Mutating a nanobody against a DUF7683 domain-containing protein

The target was a DUF7683 domain-containing protein from Nocardiaceae, possibly a single domain of it.

Target sequence: MWYLEAFDNETEFRTEKYLLHDMTAEIVKEILGIDDNNFDLPVVARFSCVQLDKVLKFAKYTHEPIDVIKNCEYFVGLFAD

Starting nanobody, numbered sequentially along the chain: QVQLVESGGGMVQPGGSLRLSCAASGFTFSRFYMSWVRRAPGKGPEWVSVIDDDGSGTSYADSVEGRFTISRDNAKNTLYLQMNSLKPEDTALYYCARLSFRGGARFAYWGQGTQVTVSS

Here is the predicted structure of the unmutated complex.
């Protein structure tokens, strides 16, 4: 399943976790503006950084409203749960 | 101080199994995503698997999916990797790593590693 997650810049703790319903790798790449060969996850292959101005583009895939927090970094990741 | 100590490596034949452990100390283990990373002879680091903070979500590199299982015990501050159906290409030094998401996803702290050797 795909999740949008927020990490606090000071504590580094995960503060938000949104399930992304009907999400696919194709949709993620389209929103983030990347192709398969440039999907650069140098450390963890399933996480992509989401710029703050793109976070709300994921809102139609969540069942809850997204609150964009400027002191957080956002990532989209694929998990087997 | 953050410390990660890997153990459980050894020598096994192809098709064999091993279980790696990583003892964590010096930080709130249950609040961090954890990962296994391996380094084969003459190669750079390769991400193997990740587990989220409460252990409910996991992800695997394609090369190990279906054969390896990451898990954690937050009460014991321990990370695990169950490795089944081992292949010679799994031969590597295996590291336990704590993930950081500040300034991009990266491995902020590493252990010393535990050697896994798969040979006939």
């Amino acid at each position: 399943m795909w999740y949008l997650e927020a990490f606090d810049n000071e504590t580094e703790f995960r503060t938000e976790k949104y399930l992304l319903h009907d999400m696919t790798a194709e949709i993620v790449k389209e929103i983030l503006g990347i192709d398969d060969n440039n999907f650069d996850l140098p450390v963890v292959a399933r996480f992509s950084c989401v710029q703050l101005d793109k976070v709300l583009k994921f809102a139609k895939y969540t069942h809850e409203p997204i609150d964009v927090i400027k002191n957080c970094e956002y990532f989209v990741g694929l998990f087997a749960d | 101080q953050v410390q990660l100590v890997e153990s459980g490596g050894g020598m096994v034949q192809p098709g064999g199994s091993l279980r790696l452990s990583c003892a964590a100390s010096g930080f709130t283990f249950s609040r961090f995503y954890m990962s296994w990373v391996r380094r084969a002879p003459g190669k750079g680091p390769e991400w193997v698997s990740v587990i989220d903070d409460d252990g409910s979500g996991t992800s695997y590199a394609d090369s190990v999916e279906g054969r390896f299982t990451i898990s954690r015990d937050n009460a014991k501050n321990t990370l695990y990797l169950q490795m089944n159906s081992l292949k010679p290409e799994d031969t590597a030094l295996y590291y336990c790593a704590r993930l950081s998401f500040r300034g991009g996803a990266r491995f902020a702290y590493w252990g010393q590693g535990t050697q896994v050797t798969v040979s006939s």

All structures and outcomes here are computed predictions, and none was tested experimentally.

The first design combined F32W in the binder's CDR1 with G104L in CDR3. F32 had rested against target F13, and the G104 backbone had hydrogen-bonded to target E73. The predicted call: far worse. No reliable binding pose emerged, so the starting nanobody remained the parent sequence. Tryptophan may have been too bulky, or CDR3 may have needed glycine's backbone freedom.

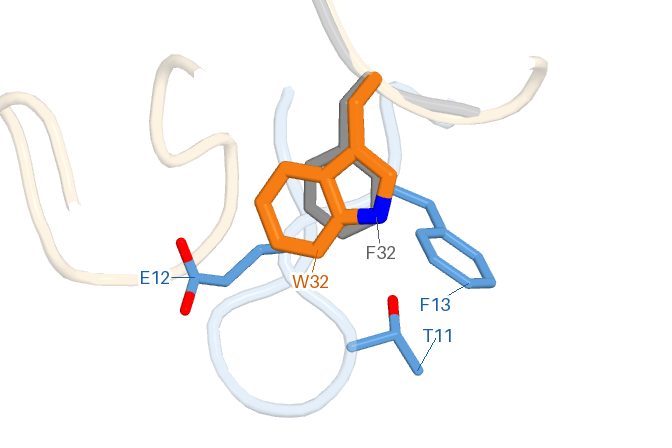
F32W laid onto the parent's pose near target T11, E12 and F13, with the old side chain gray, the new one orange and target residues blue. Each close-up shows one of several predicted models, with close polar atoms joined by dashes; only those that persist from model to model count as bonds in the text.

Next came G103K and F107V in CDR3. The G103 backbone had hydrogen-bonded to target E73, while F107 had covered target V43 and V44. This variant was expected to bind about as well as the parent sequence, and was not kept. K103 preserved the backbone bond, which needs no particular side chain. V107 made no lasting contact, suggesting that the packing against the two valines was dispensable.

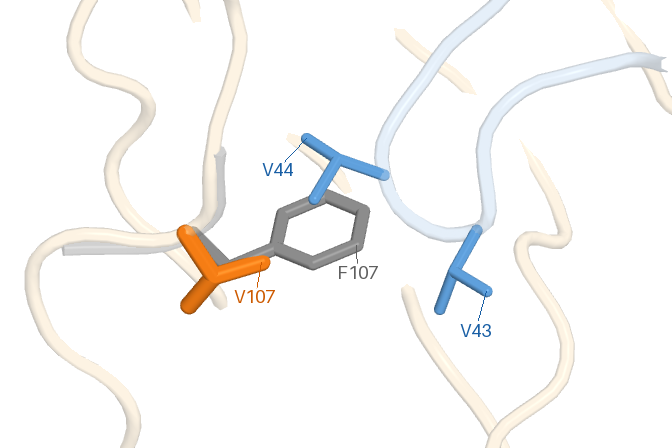
F107V beside target V43 and V44.

The third design paired T28L in CDR1 with S56D in CDR2. T28 had made no consistent contact, and S56 had only grazed target K17, A80 and D81. With these mutations applied, binding was predicted to stay flat, and the parent sequence stood. L28 brushed target F13, D56 brushed target D81, and binder L99 gained contact with target F47. Both mutated positions were probably too peripheral to matter much.

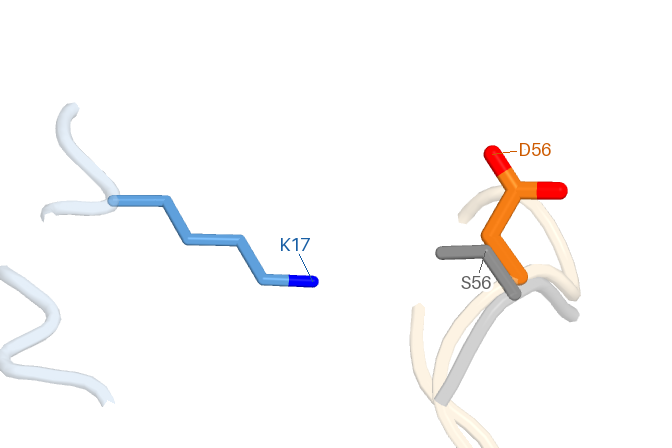
S56D beside target K17.

L99V and A105S both altered CDR3. L99 had leaned on target V44, and A105 had lightly touched target F47 and F75. The computed verdict was a large loss. The nanobody could not be placed with confidence. Valine's shorter, beta-branched side chain may have disturbed the loop, or serine's hydroxyl may have suited the aromatic surface poorly.

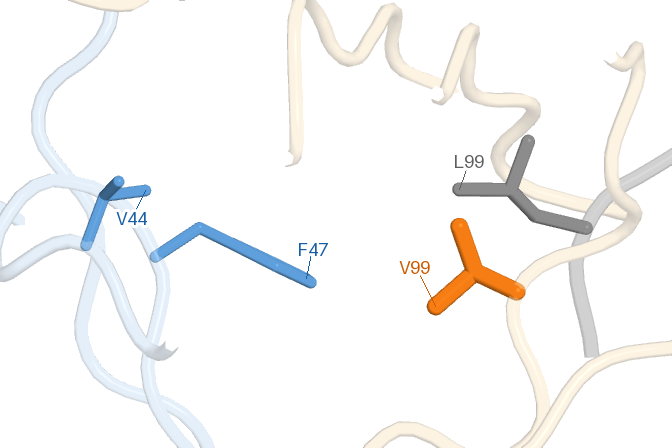
L99V near target V44 and F47.

The fifth design carried F32Y and F101A. F32 had contacted target F13, while F101 in CDR3 had nestled among target F7, F47 and F75. Compared with the parent sequence, the pair was predicted to reduce affinity sharply. There was no dependable pose to inspect. Removing a ring from an aromatic cluster seemed a likelier cause than adding a hydroxyl at position 32, though the two were not separated.

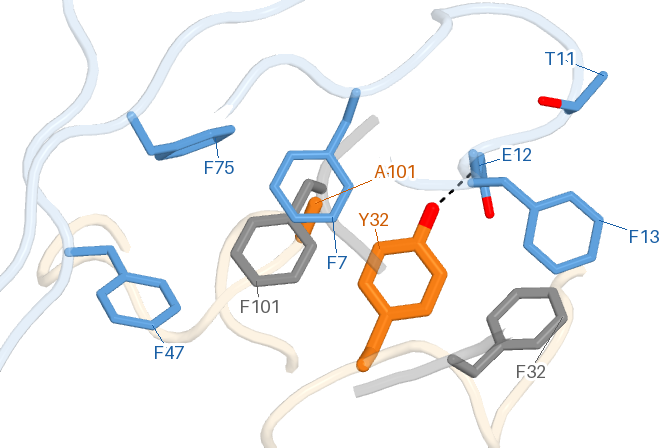
F101A and F32Y with target F7, T11, E12, F13, F47 and F75.

F101W and A105V enlarged two residues facing that cluster, where F101 had met all three target rings and A105 had skimmed F47 and F75. The predicted call: worse. W101 kept target F7 and F75 and added a backbone hydrogen bond to target E12, but lost F47, while V105 pressed on target F75. The pose shifted, and binder Y33, W47 and F107 lost their packing against target F47, A45 and V44, respectively. The extra bulk apparently could not fit without displacing the binder.

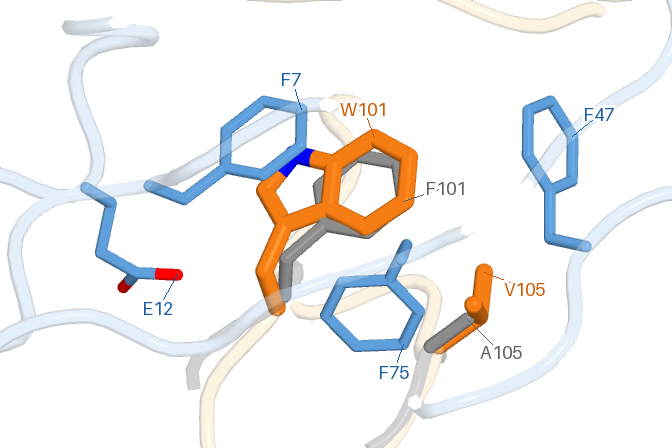
F101W and A105V with target F7, E12, F47 and F75.

The seventh design joined Y33L to A105S. In CDR1, Y33 had hydrogen-bonded to target E5 and lain against target E5, F7, R14 and F47; A105 had sat at the cluster's edge. This variant was expected to bind much more weakly. No convincing complex formed. Leucine offers neither tyrosine's flat ring nor its hydroxyl, a plausible cost on this partly aromatic, partly charged surface. However, A105S had also appeared in an earlier large loss.

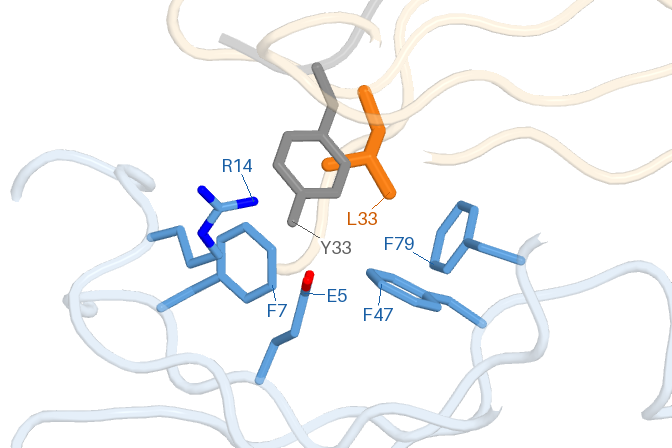
Y33L with target E5, F7, R14, F47 and F79.

F101A was then combined with F107L. F101 had engaged target F7, F47 and F75, and F107 target V43 and V44. With both applied, predicted binding fell steeply. Again the pose was uncertain. Two designs with F101A had now fared badly, whereas one with a smaller residue at 107 had held level, pointing toward the missing ring at 101.

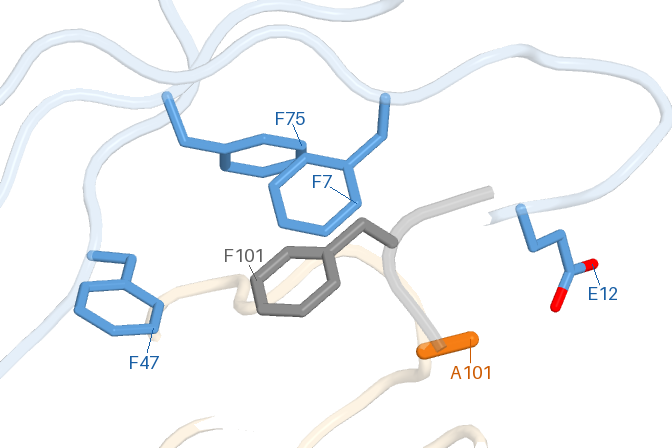
F101A with target F7, E12, F47 and F75.

The ninth design introduced R31I and G103N. R31 in CDR1 had lain against target F13, and G103 had bonded through its backbone to target E73. The modelled verdict was a heavy loss. No trustworthy pose was available to explain it. Since lysine had been tolerated at 103, suspicion fell on losing arginine, whose flat, charged end can pair with an aromatic ring, but asparagine could have had its own cost.

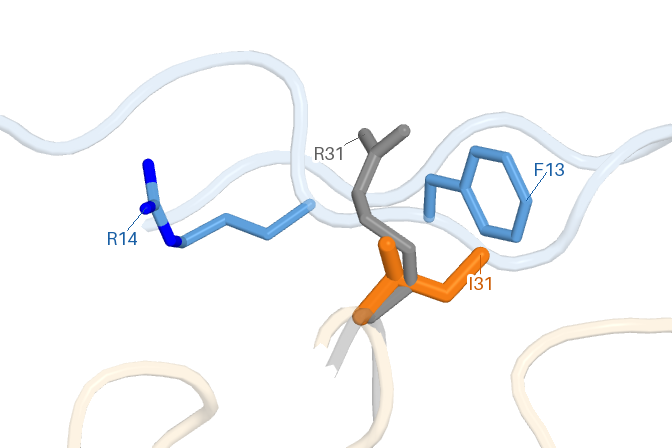
R31I laid onto the parent's pose near target F13 and R14.

R102K and F107I followed in CDR3. R102 had hydrogen-bonded to the backbones of target N9 and E10, and had both packed and formed a salt bridge with target E12. F107 had covered target V43 and V44. Relative to the parent sequence, this design was predicted to enhance affinity, and both mutations were carried forward. K102 kept the bond to N9 and lay against N9 and E12, without the salt bridge; I107 had no stable target contact. Lysine may have fitted this target loop more comfortably, but the contacts did not readily explain the gain.

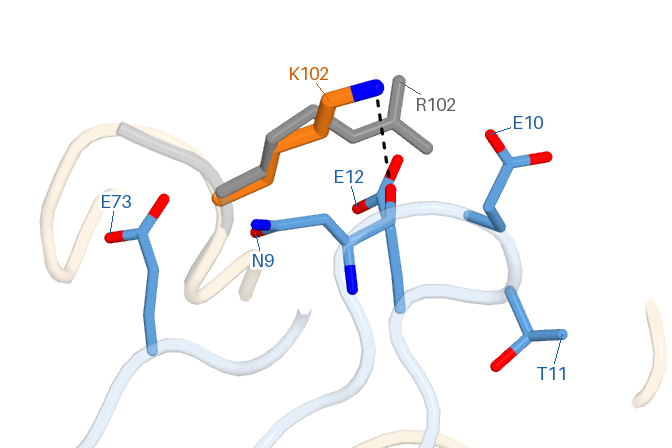
R102K with target N9, E10, T11, E12 and E73.

The new parent sequence received F101V and G104L. F101 had occupied the target's phenylalanine cluster, and G104 had sat beside target E73. The predicted call: much worse. The binder found no well-defined placement. Valine is hydrophobic but probably too short to replace the ring, and leucine at 104 may have crowded the loop.

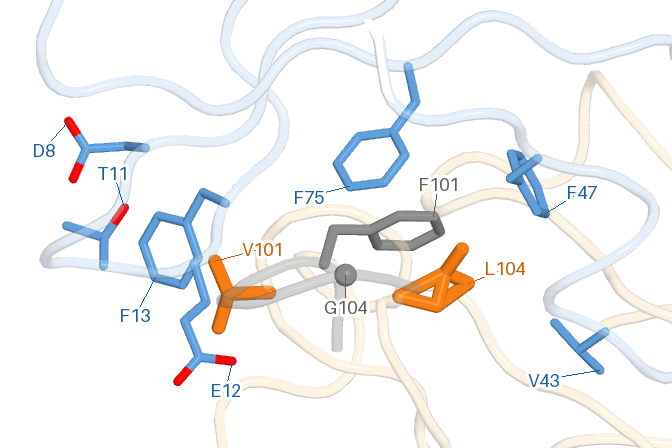
F101V and G104L laid onto the parent's pose with target D8, T11, E12, F13, V43, F47 and F75.

The twelfth design combined S35P in CDR1 with G57L in CDR2. S35 had had no persistent target contact, and G57 had just reached target F79. This variant was expected to bind better, and it became the parent sequence. L57 packed against target Y3, K17 and F79, while P35 stayed out of steady contact. Binder S59 also settled against F79, binder D52 switched its salt bridge from target K17 to R14, and binder D54 gained one to R14. Leucine plausibly covered a patch on the target's strands that glycine had left open, although proline could have contributed indirectly.

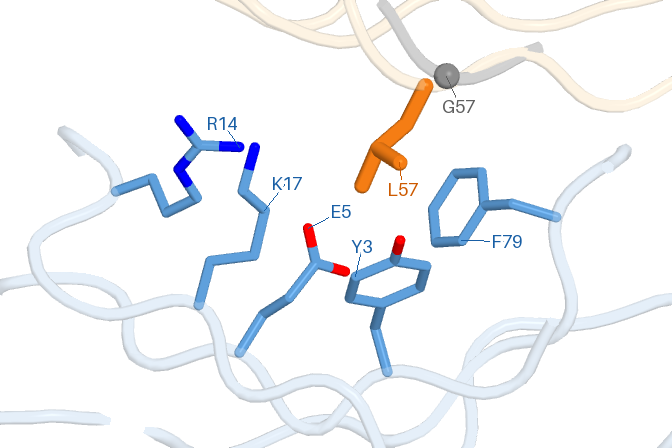
G57L with target Y3, E5, R14, K17 and F79.

Next were R31F and G104S. R31 had rested on target F13, and G104 by now only grazed target E73 and F75. With these applied, binding was predicted to drop sharply. No reliable pose remained. If position 104 was responsible, even a small side chain was too much, hinting at a backbone shape that favors glycine. Replacing R31 was an equally possible cause.

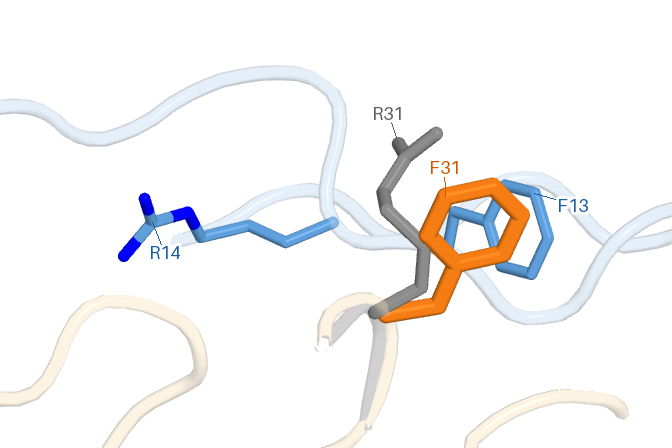
R31F laid onto the parent's pose near target F13 and R14.

The fourteenth design carried K102R and I107L. K102 had bonded to the backbone of target N9 and leaned on target E12, while I107 had no regular partner. The computed verdict was a loss. R102 recovered its bond to target E10 and its salt bridge with E12, and L107 remained unengaged. Binder Y33 and S59 gained hydrogen bonds to target R14 and the L78 backbone, respectively, and binder A105 packed against target F75. These added contacts did not explain the decline. Both comparisons were consistent with a preference for lysine at 102, but position 107 had changed each time.

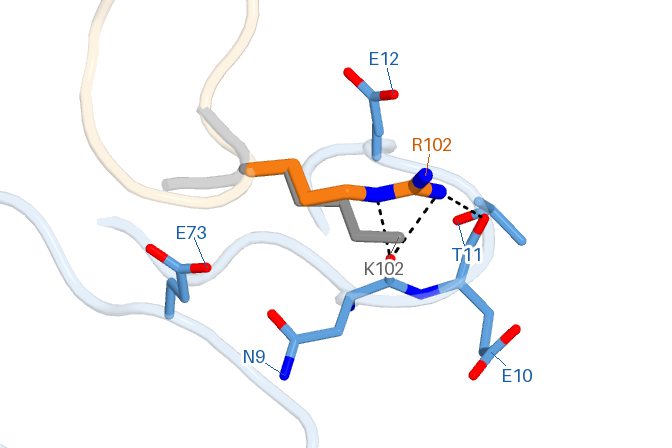
K102R with target N9, E10, T11, E12 and E73.

L57S and F101M changed two hydrophobic contacts. L57 had covered target Y3, K17 and F79, and F101 target F7, F47 and F75. Against the parent sequence, they were predicted to reduce affinity greatly. The complex could not be modelled confidently. Serine probably uncovered the first patch, and flexible methionine may have been a poor substitute for a rigid ring in the second.

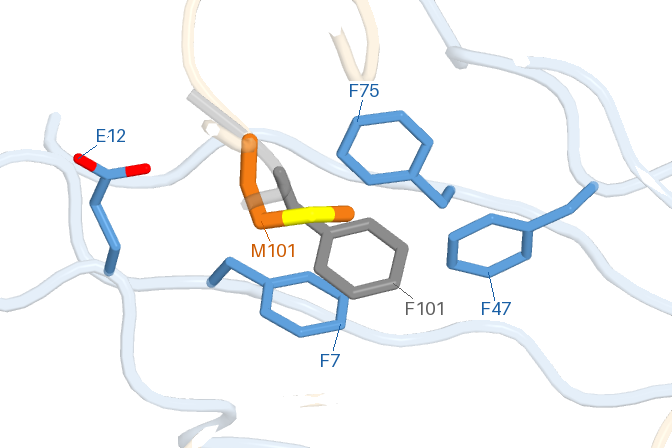
F101M with target F7, E12, F47 and F75.

The sixteenth design paired R31V with A105F. R31 had contacted target F13, and A105 in this parent sequence had sat against target F47. The predicted call: far worse. No credible pose resulted. Serine, valine and phenylalanine at 105 had all accompanied losses, suggesting room for only a small nonpolar group, though none was tried alone.

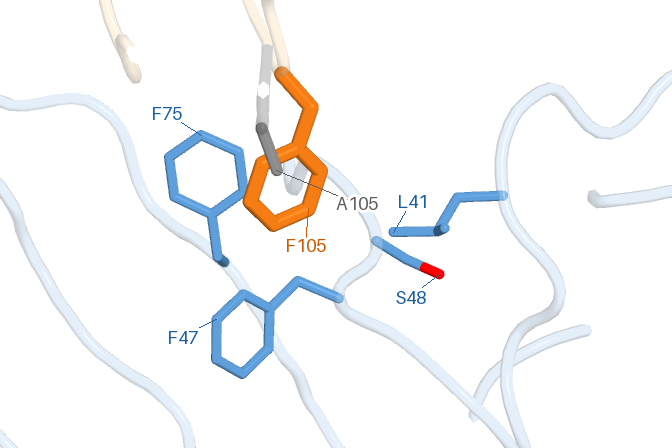
A105F with target L41, F47, S48 and F75.

L57F and G104F each introduced a ring. L57 had lain across target Y3, K17 and F79, and G104 had skimmed target E73 and F75. This variant was expected to bind far less well. Its placement was unresolved. Every design replacing G104 had fared badly, so the result said little about phenylalanine at 57.

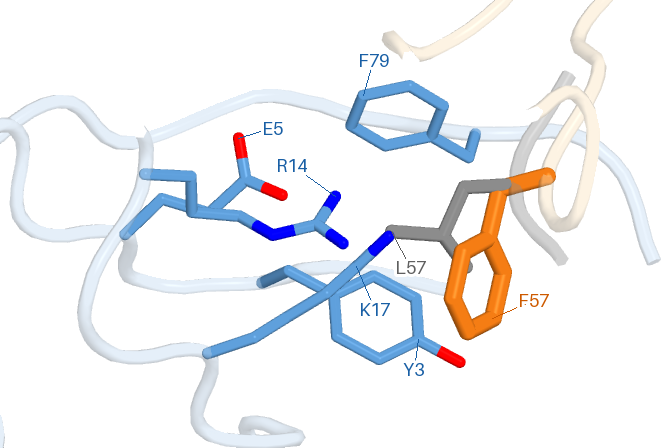
L57F with target Y3, E5, R14, K17 and F79.

R31W and F32I changed the two CDR1 neighbors that had shared target F13. With both applied, predicted binding went down substantially. W31 still met F13, but I32 lost steady contact. Binder D52 and D54 lost their salt bridges to target R14, with D52 returning to target K17, and binder K102 lost its bond to target N9. Binder F101 gained a backbone bond to target E12, and binder A105 gained packing on target F75. Reshaping CDR1 may have unsettled the neighboring loops more than these additions could offset.

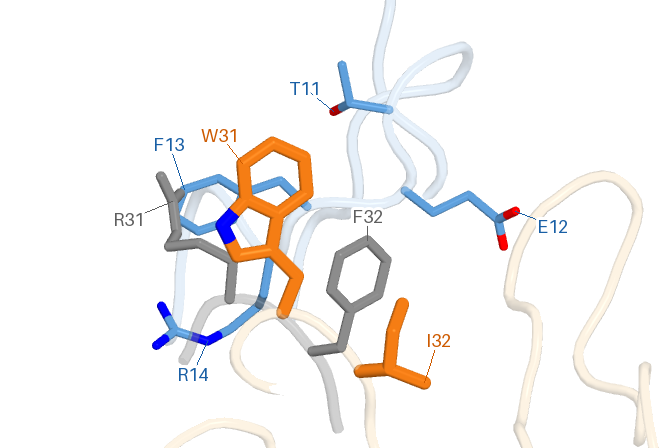
R31W and F32I with target T11, E12, F13 and R14.

The best design overall was the twelfth, carrying S35P, G57L, R102K and F107I. It was predicted to bind better than the starting nanobody, with moderate confidence in its modelled interface.

Final sequence: QVQLVESGGGMVQPGGSLRLSCAASGFTFSRFYMPWVRRAPGKGPEWVSVIDDDGSLTSYADSVEGRFTISRDNAKNTLYLQMNSLKPEDTALYYCARLSFKGGARIAYWGQGTQVTVSS

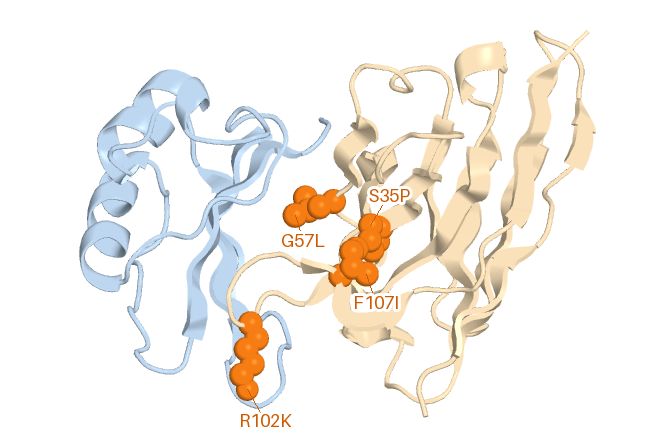
The whole final complex, with the target pale blue, the binder pale orange and side chains that differ from the start as orange spheres.

The predictions favored a binder with phenylalanine at 101 among target F7, F47 and F75, and tyrosine at 33 reaching that cluster while bonding to target E5. They favored leucine at 57 over target Y3, K17 and F79, though it arrived together with P35. Around this core, binder R31 and F32 rested on target F13, and binder V50, L99 and A105 offered nonpolar contact to target F47.

For polar contacts, the favored design set binder K102 against target N9 and E12, with backbone bonds from binder T58 and G103 to target A80 and E73. Acidic binder residues D52, D53 and D54 paired with target R14, although these aspartates were never varied.

The predictions argued against shrinking or enlarging F101, giving position 104 a side chain, making 105 bulkier or polar, or replacing R31, F32, Y33 or L99. Because mutations came in pairs, each warning remains an inference. Binder positions 28, 56 and 107 looked more forgiving, and extra hydrogen bonds or salt bridges were no guarantee of better predicted binding.